# Designing a minibinder against a transmembrane and TPR repeat-containing protein

The starting design is a helical minibinder of 85 residues, modelled against a transmembrane and TPR repeat-containing protein from Thoracicalcarea, or possibly one domain of it.

Target sequence: MANYEEAESWFKKALEIQPAMVHAHLFYGKMLAKNKTRVDEAEGWFHRAQTTAPNNYVVYLHYGQFLYETGRLREAAAVYVRGTELAPSEYDLTFNLANVYRELGRYQQAEDFYRRAARIRPEDVQSHRNLGAILHLTGQLREAEAAYLTALRLSPGDHVTEVNLERLYNVMERHDLQPRDATPERRERRARSAANGT

Starting design: MSDEERERLERENREARRELREAIREASPEDRIILRILLGAEFVFAQLLSDDDPEARELRREIGADPEVRRILRELGLGHVLPRE

Structure prediction before any mutation:
């Protein structure tokens, strides 16, 4: 924050030299948005970028981030959708859209986009972990387990994923407790897991 | 600011710097000057990297790679962003 005026001087110089440069619009808008009293001014720059370069996915990545930060979730989703149509293999657009759908309670769409993100970067733990969480939330417990185990394989010892998986196993035990579904093997695995996790 | 929010901001800022670096590689000589100025502004504004971070040192060298950018920054009183020799 101490450098706000200094940063603004840089952006203003860039805009003086090249008023139509889309990157200058986007990054100035990003800077302005950190000041709550200048949010409307920031949005004006995102609109200008969109007018200047309507087919550049970077516009929709930045505008979507702005809308998300200001709590305008439905609008953020619409803007991110446009970005993913322009750049279907862009990880951040895809992952961010999934997060917005999750916050909107649109869980099937969140699942679909987390799966896409995991295909774009199969080695990225966050997509698998978030996929596991959405699958758990929607009651697809065996698929949630598979996603969490993938996340642990990619990042062994990830405490967050281990905690999430333990919570999942507790729920799975309740769902599998039909008279014939409570197998000793599951109980033994959980007992060993609990002892090792302490 | 939560640790999760800080980590998200760090990821977004890294992507933003990567985006500008790619734009610089593809740009005309005139647009490169402007894009390096923008890279400097993003570096100053983000304040997420310590001066000792190797990435911060590399960013300062990239910002100051063009003599015309160095001249403009000094004229604006912003020369302290440039690499120390």
């Amino acid at each position: 924050m101490a450098n706000y005026e200094e940063a603004e001087s840089w952006f203003k110089k860039a805009l003086e030299i090249q008023p139509a440069m889309v990157h200058a619009h986007l990054f100035y808008g990003k800077m302005l948005a950190k000041n709550k009293t200048r949010v409307d001014e920031a949005e004006g720059w995102f609109h200008r970028a969109q007018t200047t370069a309507p087919n550049n996915y970077v516009v929709y990545l930045h505008y979507g981030q702005f809308l998300y930060e200001t709590g305008r979730l439905r609008e953020a989703a619409a803007v991110y959708v446009r970005g993913t149509e322009l750049a279907p293999s862009e990880y951040d657009l895809t992952f961010n859209l999934a997060n917005v759908y999750r916050e909107l309670g649109r869980y099937q769409q969140a699942e679909d986009f987390y799966r896409r993100a995991a295909r774009i970067r199969p080695e990225d733990v966050q997509s698998h972990r978030n996929l596991g969480a959405i699958l758990h939330l929607t009651g697809q417990l065996r698929e949630a387990e598979a996603a969490y185990l993938t996340a642990l394989r990619l990042s062994p010892g990830d405490h967050v994923t281990e905690v999430n998986l333990e919570r999942l196993y507790n729920v799975m035990e309740r769902h599998d407790l039909q008279p014939r579904d409570a197998t000793p093997e599951r109980r033994e695995r959980r007992a060993r897991s609990a002892a090792n996790g302490t | 600011m939560s640790d999760e929010e800080r980590e998200r901001l760090e990821r977004e800022n890294r992507e933003a710097r990567r985006e500008l670096r790619e734009a610089i590689r593809e740009a005309s000589p005139e647009d490169r000057i402007i894009l390096r100025i923008l890279l400097g502004a993003e570096f100053v504004f983000a304040q997420l990297l310590s001066d000792d971070d190797p990435e911060a040192r590399e960013l300062r060298r990239e910002i100051g790679a063009d003599p015309e950018v160095r001249r403009i920054l000094r004229e604006l009183g912003l020369g302290h962003v440039l690499p120390r020799e």

The binder's second helix lies along the target's N-terminal helices, near target W10, F11 and M21. Its first helix passes target H23, F27 and H62, while its fourth helix and tail approach target E6, W10 and K13.

All structures and binding effects here are computed estimates that experiments would have to confirm. Each trial mutates the parent sequence, meaning the best binder so far, and is compared with it.

## The end of helix 2 and its surroundings

Trial 1. Does F45→M send predicted binding up, down, or leave it flat?

Result: Up. At the end of binder helix 2, phenylalanine rests against target Y4, A7, M31 and K34. Methionine keeps these contacts except K34, so its advantage probably lies in fit: a flexible chain can follow a surface that a rigid ring cannot. F45→M enters the parent sequence.

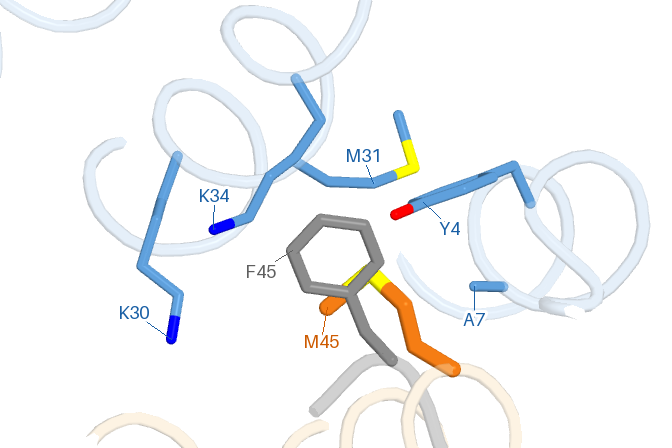
F45→M beside target Y4, A7, M31 and K34, with the old side chain gray, the new one orange and target residues blue. Dashes in these pictures mark polar contacts in a single prediction; a bond that most other predictions lack is treated as absent in the text.

Trial 2. Is predicted binding preserved, improved, or reduced following L78→F?

Result: Preserved. Leucine in the binder's tail loop lies against target W10, and phenylalanine also reaches target E6 and S9. Touching more of this polar surface brings no evident gain, and L78 stays.

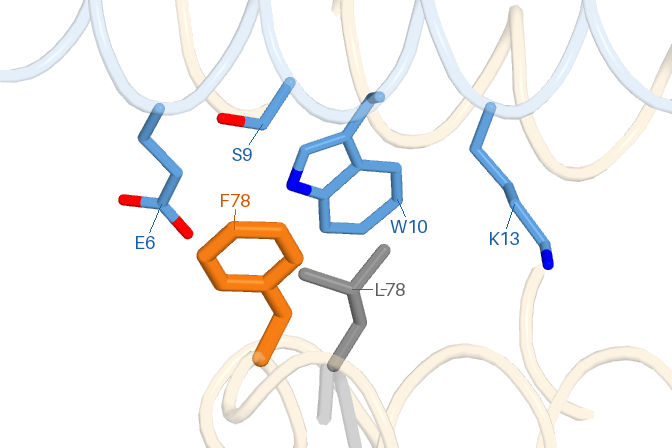
L78→F near target E6, S9, W10 and K13.

Trial 3. Is E19→D predicted to improve on the parent sequence?

Result: No, a step backward. Glutamate on binder helix 1 packs against target F27 and H62 and hydrogen-bonds to H62. Aspartate bonds to target H23 and H62 and touches V58, but gives up the packing on F27 and H62. Since the charge is unchanged, glutamate's extra length probably matters, and E19 stays.

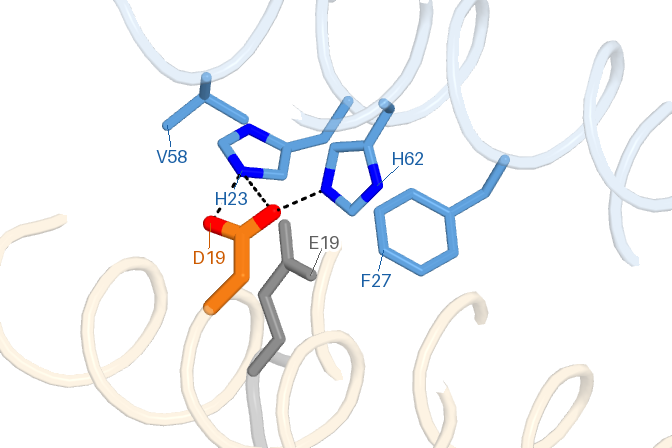
E19→D among target H23, F27, V58 and H62.

Trial 4. After L76→I, does predicted binding go down?

Result: No, it stays level. Either side chain on binder helix 4 leans on target K13, suggesting that this contact tolerates a change in branching. Binder I63 also meets target W10, without apparent benefit. The parent sequence keeps L76.

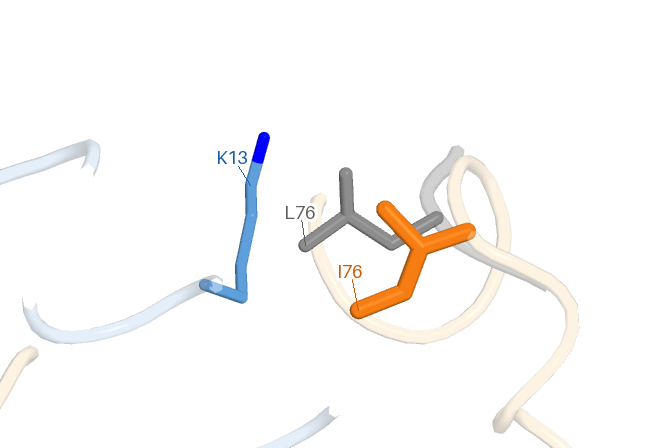
L76→I next to target K13.

## The two ends of helix 2

Trial 5. Up, down, or flat: how does I34→T affect predicted binding?

Result: Up. Early in binder helix 2, isoleucine touches target I17, Q18 and M21. Threonine trades I17 for A14 and adds a hydrogen bond to Q18, while binder I37 also reaches target A14. A smaller side chain with a hydroxyl seems to suit this partly polar spot and may let the helix settle closer. I34→T is carried forward.

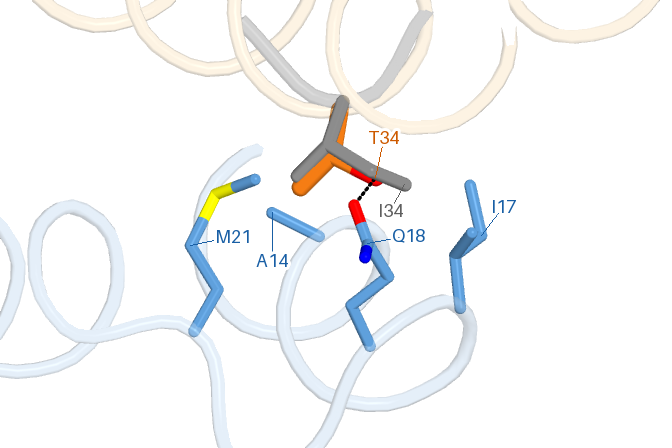
I34→T beside target A14, I17, Q18 and M21.

Trial 6. With M45→Y, is predicted binding preserved, improved, or reduced?

Result: Reduced, sharply. In the current parent sequence, methionine contacts target F11 as well as Y4, A7 and M31. Tyrosine loses F11. Its stiff ring and polar hydroxyl may both sit poorly in this hydrophobic patch, and M45 stays.

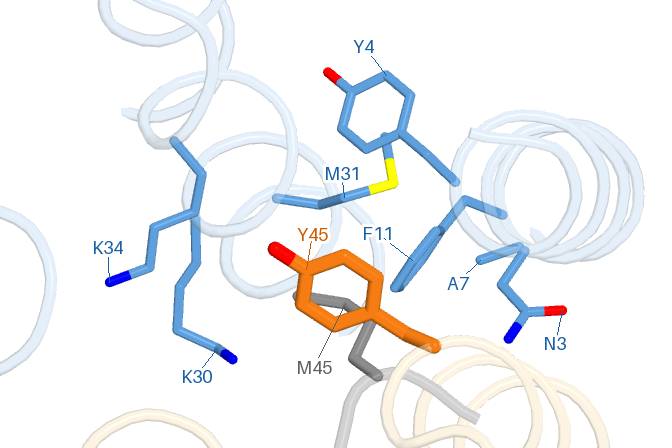
M45→Y near target Y4, A7, F11 and M31.

Trial 7. Is M45→W expected to be an improvement on the parent sequence?

Result: No, a step backward. Tryptophan retains target Y4, A7 and M31 and spreads to K30 and K34, but it too misses F11. Binder R8 also ends up near the like-charged target K34. A broader footprint apparently cannot replace methionine's fit, so the mutation is dropped.

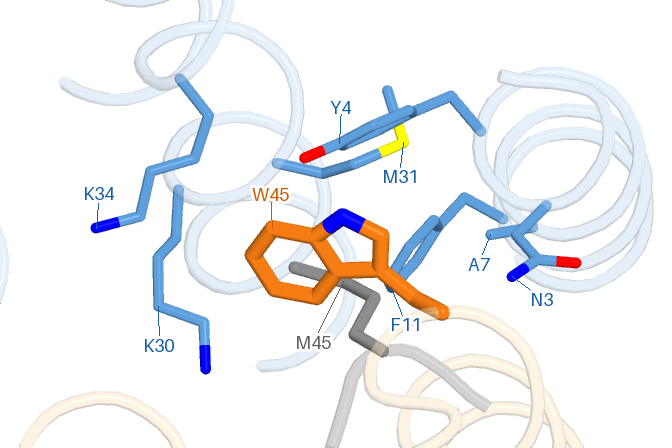
M45→W among target Y4, A7, F11, K30, M31 and K34.

Trial 8. Does T34→L lower predicted binding?

Result: Yes, it falls steeply. Leucine adds a contact with target I17 but cannot make threonine's hydrogen bond to Q18. Binder D31 loses its own bond to target Q18, and binder I37 and L38 lose target A14. The larger side chain plausibly props the helix away from the surface. T34 stays.

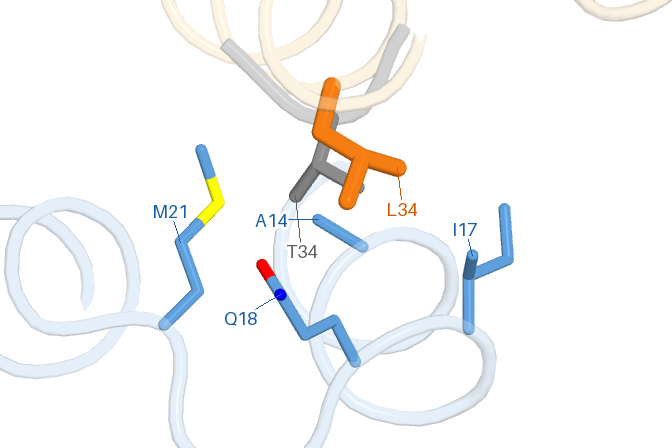
T34→L beside target A14, I17, Q18 and M21.

## Along the face of helix 2

Trial 9. Does E42→Q/A46→S move predicted binding up, down, or leave it flat?

Result: Up. Glutamate on binder helix 2 packs against target F27 and forms a salt bridge with K30, whereas glutamine only grazes target F11 and F27. Binder position 46, in the following loop, makes no lasting contact as alanine or serine. Binder L20 picks up target H23. These contacts do not readily explain the gain, and neither mutation can be credited alone. Both join the parent sequence.

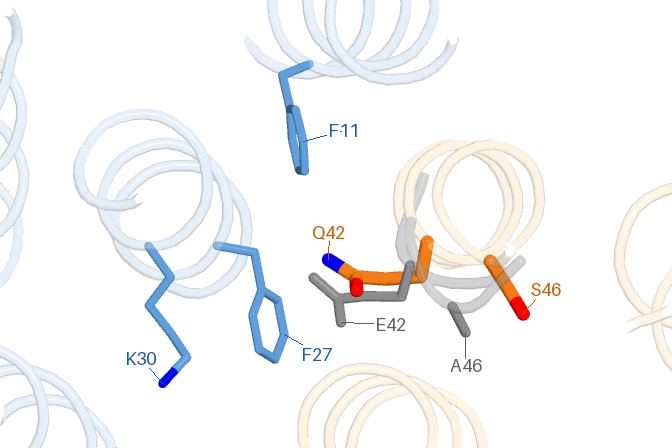
E42→Q/A46→S, with target F11, F27 and K30.

Trial 10. Following L38→H, is predicted binding preserved, improved, or reduced?

Result: Reduced, heavily. Leucine in the middle of binder helix 2 nestles among target F11, A14, H23 and A24. The histidine variant cannot be placed reliably on the target, so its contacts are unknown. A polar ring is probably a poor match for this largely hydrophobic pocket, and L38 stays.

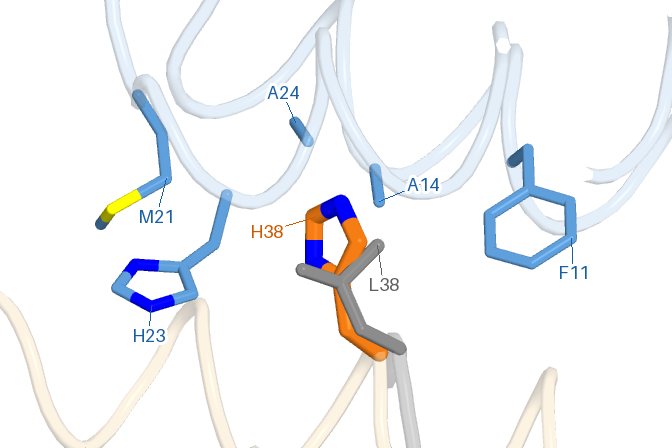
L38→H near target F11, A14, H23 and A24.

Trial 11. Is M45→V predicted to do better than the parent sequence?

Result: No, a step backward. Methionine spans target Y4, A7, F11 and M31, while valine only brushes A7. Binder E19 gains packing against target H23, but valine appears too short to fill its own site. M45 stays.

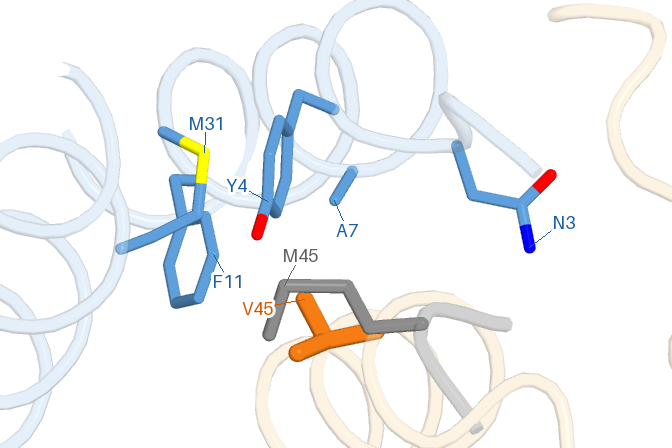
M45→V near target Y4, A7, F11 and M31.

Trial 12. After D31→E, does predicted binding drop?

Result: No, it stays level. Aspartate at the start of binder helix 2 touches target M21 and hydrogen-bonds to Q18. Glutamate keeps only M21, while binder E19 gains packing against target H23. This particular bond to Q18 therefore seems dispensable, though the parent sequence retains D31.

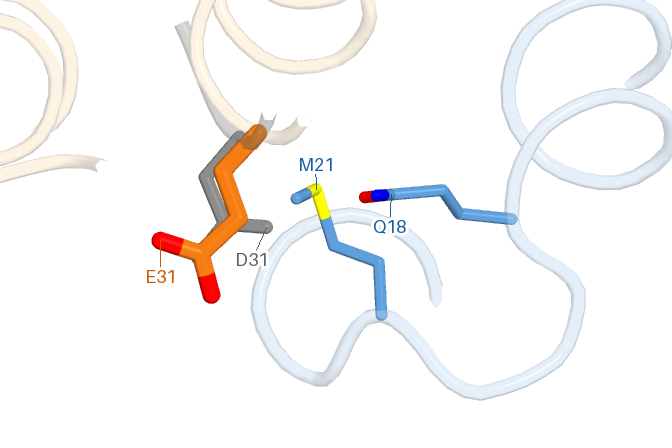
D31→E beside target Q18 and M21.

Trial 13. Up, down, or flat: what does T34→M do to predicted binding?

Result: Down, by a wide margin. Threonine fits against target A14, Q18 and M21, but with methionine no trustworthy arrangement of the complex emerges. As with isoleucine and leucine, extra bulk and the missing hydroxyl are plausible causes. T34 stays.

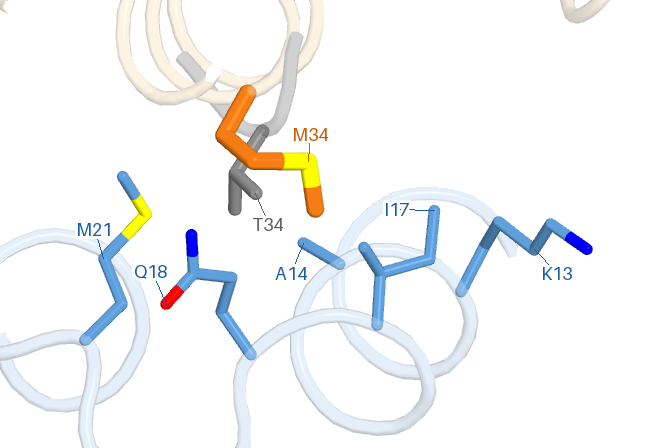
T34→M near target A14, I17, Q18 and M21.

## Around target W10 and the edge of helix 1

Trial 14. Is predicted binding preserved, improved, or reduced by A41→L/L73→V?

Result: Reduced, severely. A41 on binder helix 2 sits against target W10 and F11, and L73 on binder helix 4 also touches W10. How the double mutant would dock is unresolved. Leucine may crowd the space alanine occupies, or valine may leave a gap, but the two effects cannot be separated. Neither mutation is kept.

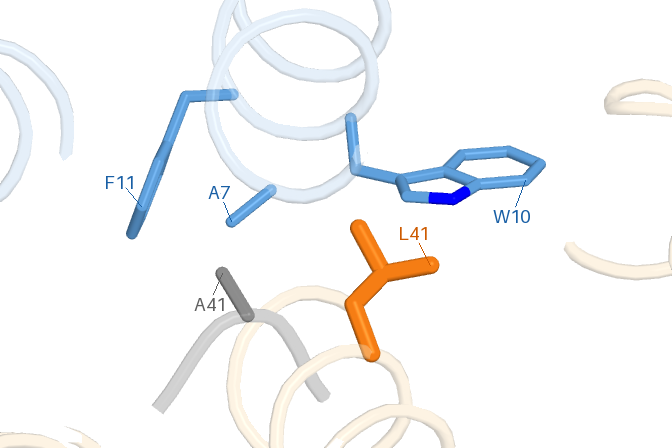
A41→L beside target A7, W10 and F11.

Trial 15. Is R8→S predicted to be an improvement on the parent sequence?

Result: No, roughly equal. Arginine on binder helix 1 lies near target K34, another positive charge. Serine removes that pairing and makes no lasting contact, while binder E12 gains a salt bridge to target K30. The repulsion may matter little at this edge, and R8 stays.

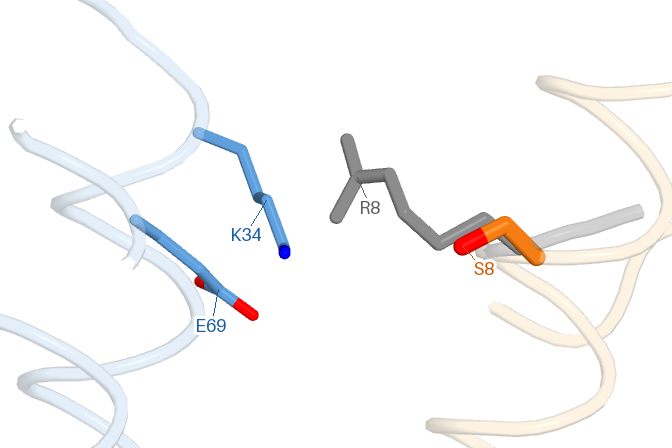
R8→S near target K34 and E69.

## What this target wants from a binder

The best design overall comes from trial 9 and carries I34→T/E42→Q/F45→M/A46→S. It is predicted to bind far better than the starting design, with a confidently modelled interface.

Final design: MSDEERERLERENREARRELREAIREASPEDRITLRILLGAQFVMSQLLSDDDPEARELRREIGADPEVRRILRELGLGHVLPRE

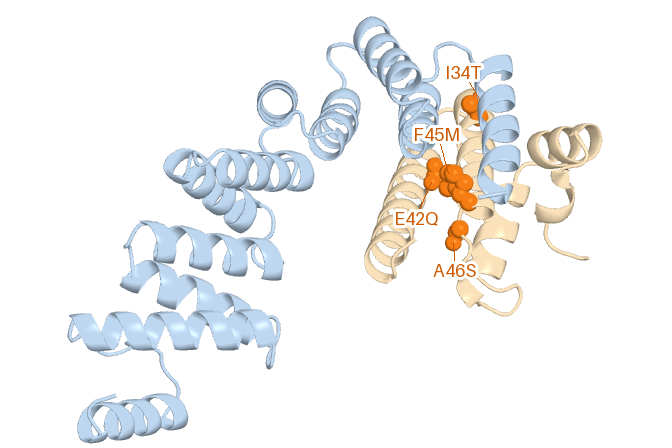
The final complex, with the target pale blue, the binder pale orange and the side chains that differ from the start as orange spheres.

The predictions favor a close fit along binder helix 2. Position 34 does best with a small threonine that can hydrogen-bond to target Q18. Position 38 favors hydrophobic leucine in the pocket by target F11 and A24, and position 45 favors long, flexible methionine across target Y4, A7, F11 and M31. On helix 1, binder E19 supplies the reach to meet both target F27 and H62.

Two further preferences are supported only as pairs: binder Q42 with S46, and binder A41 with L73 around target W10. Binder positions 8, 31, 76 and 78 tolerate the replacements tried, without predicted gain.

The predictions argue against larger hydrophobic side chains at binder position 34, histidine at 38, aromatic rings or short valine at 45, and a shortened acid at 19. On this surface they favor matching each site's shape and polarity over simply touching more of it.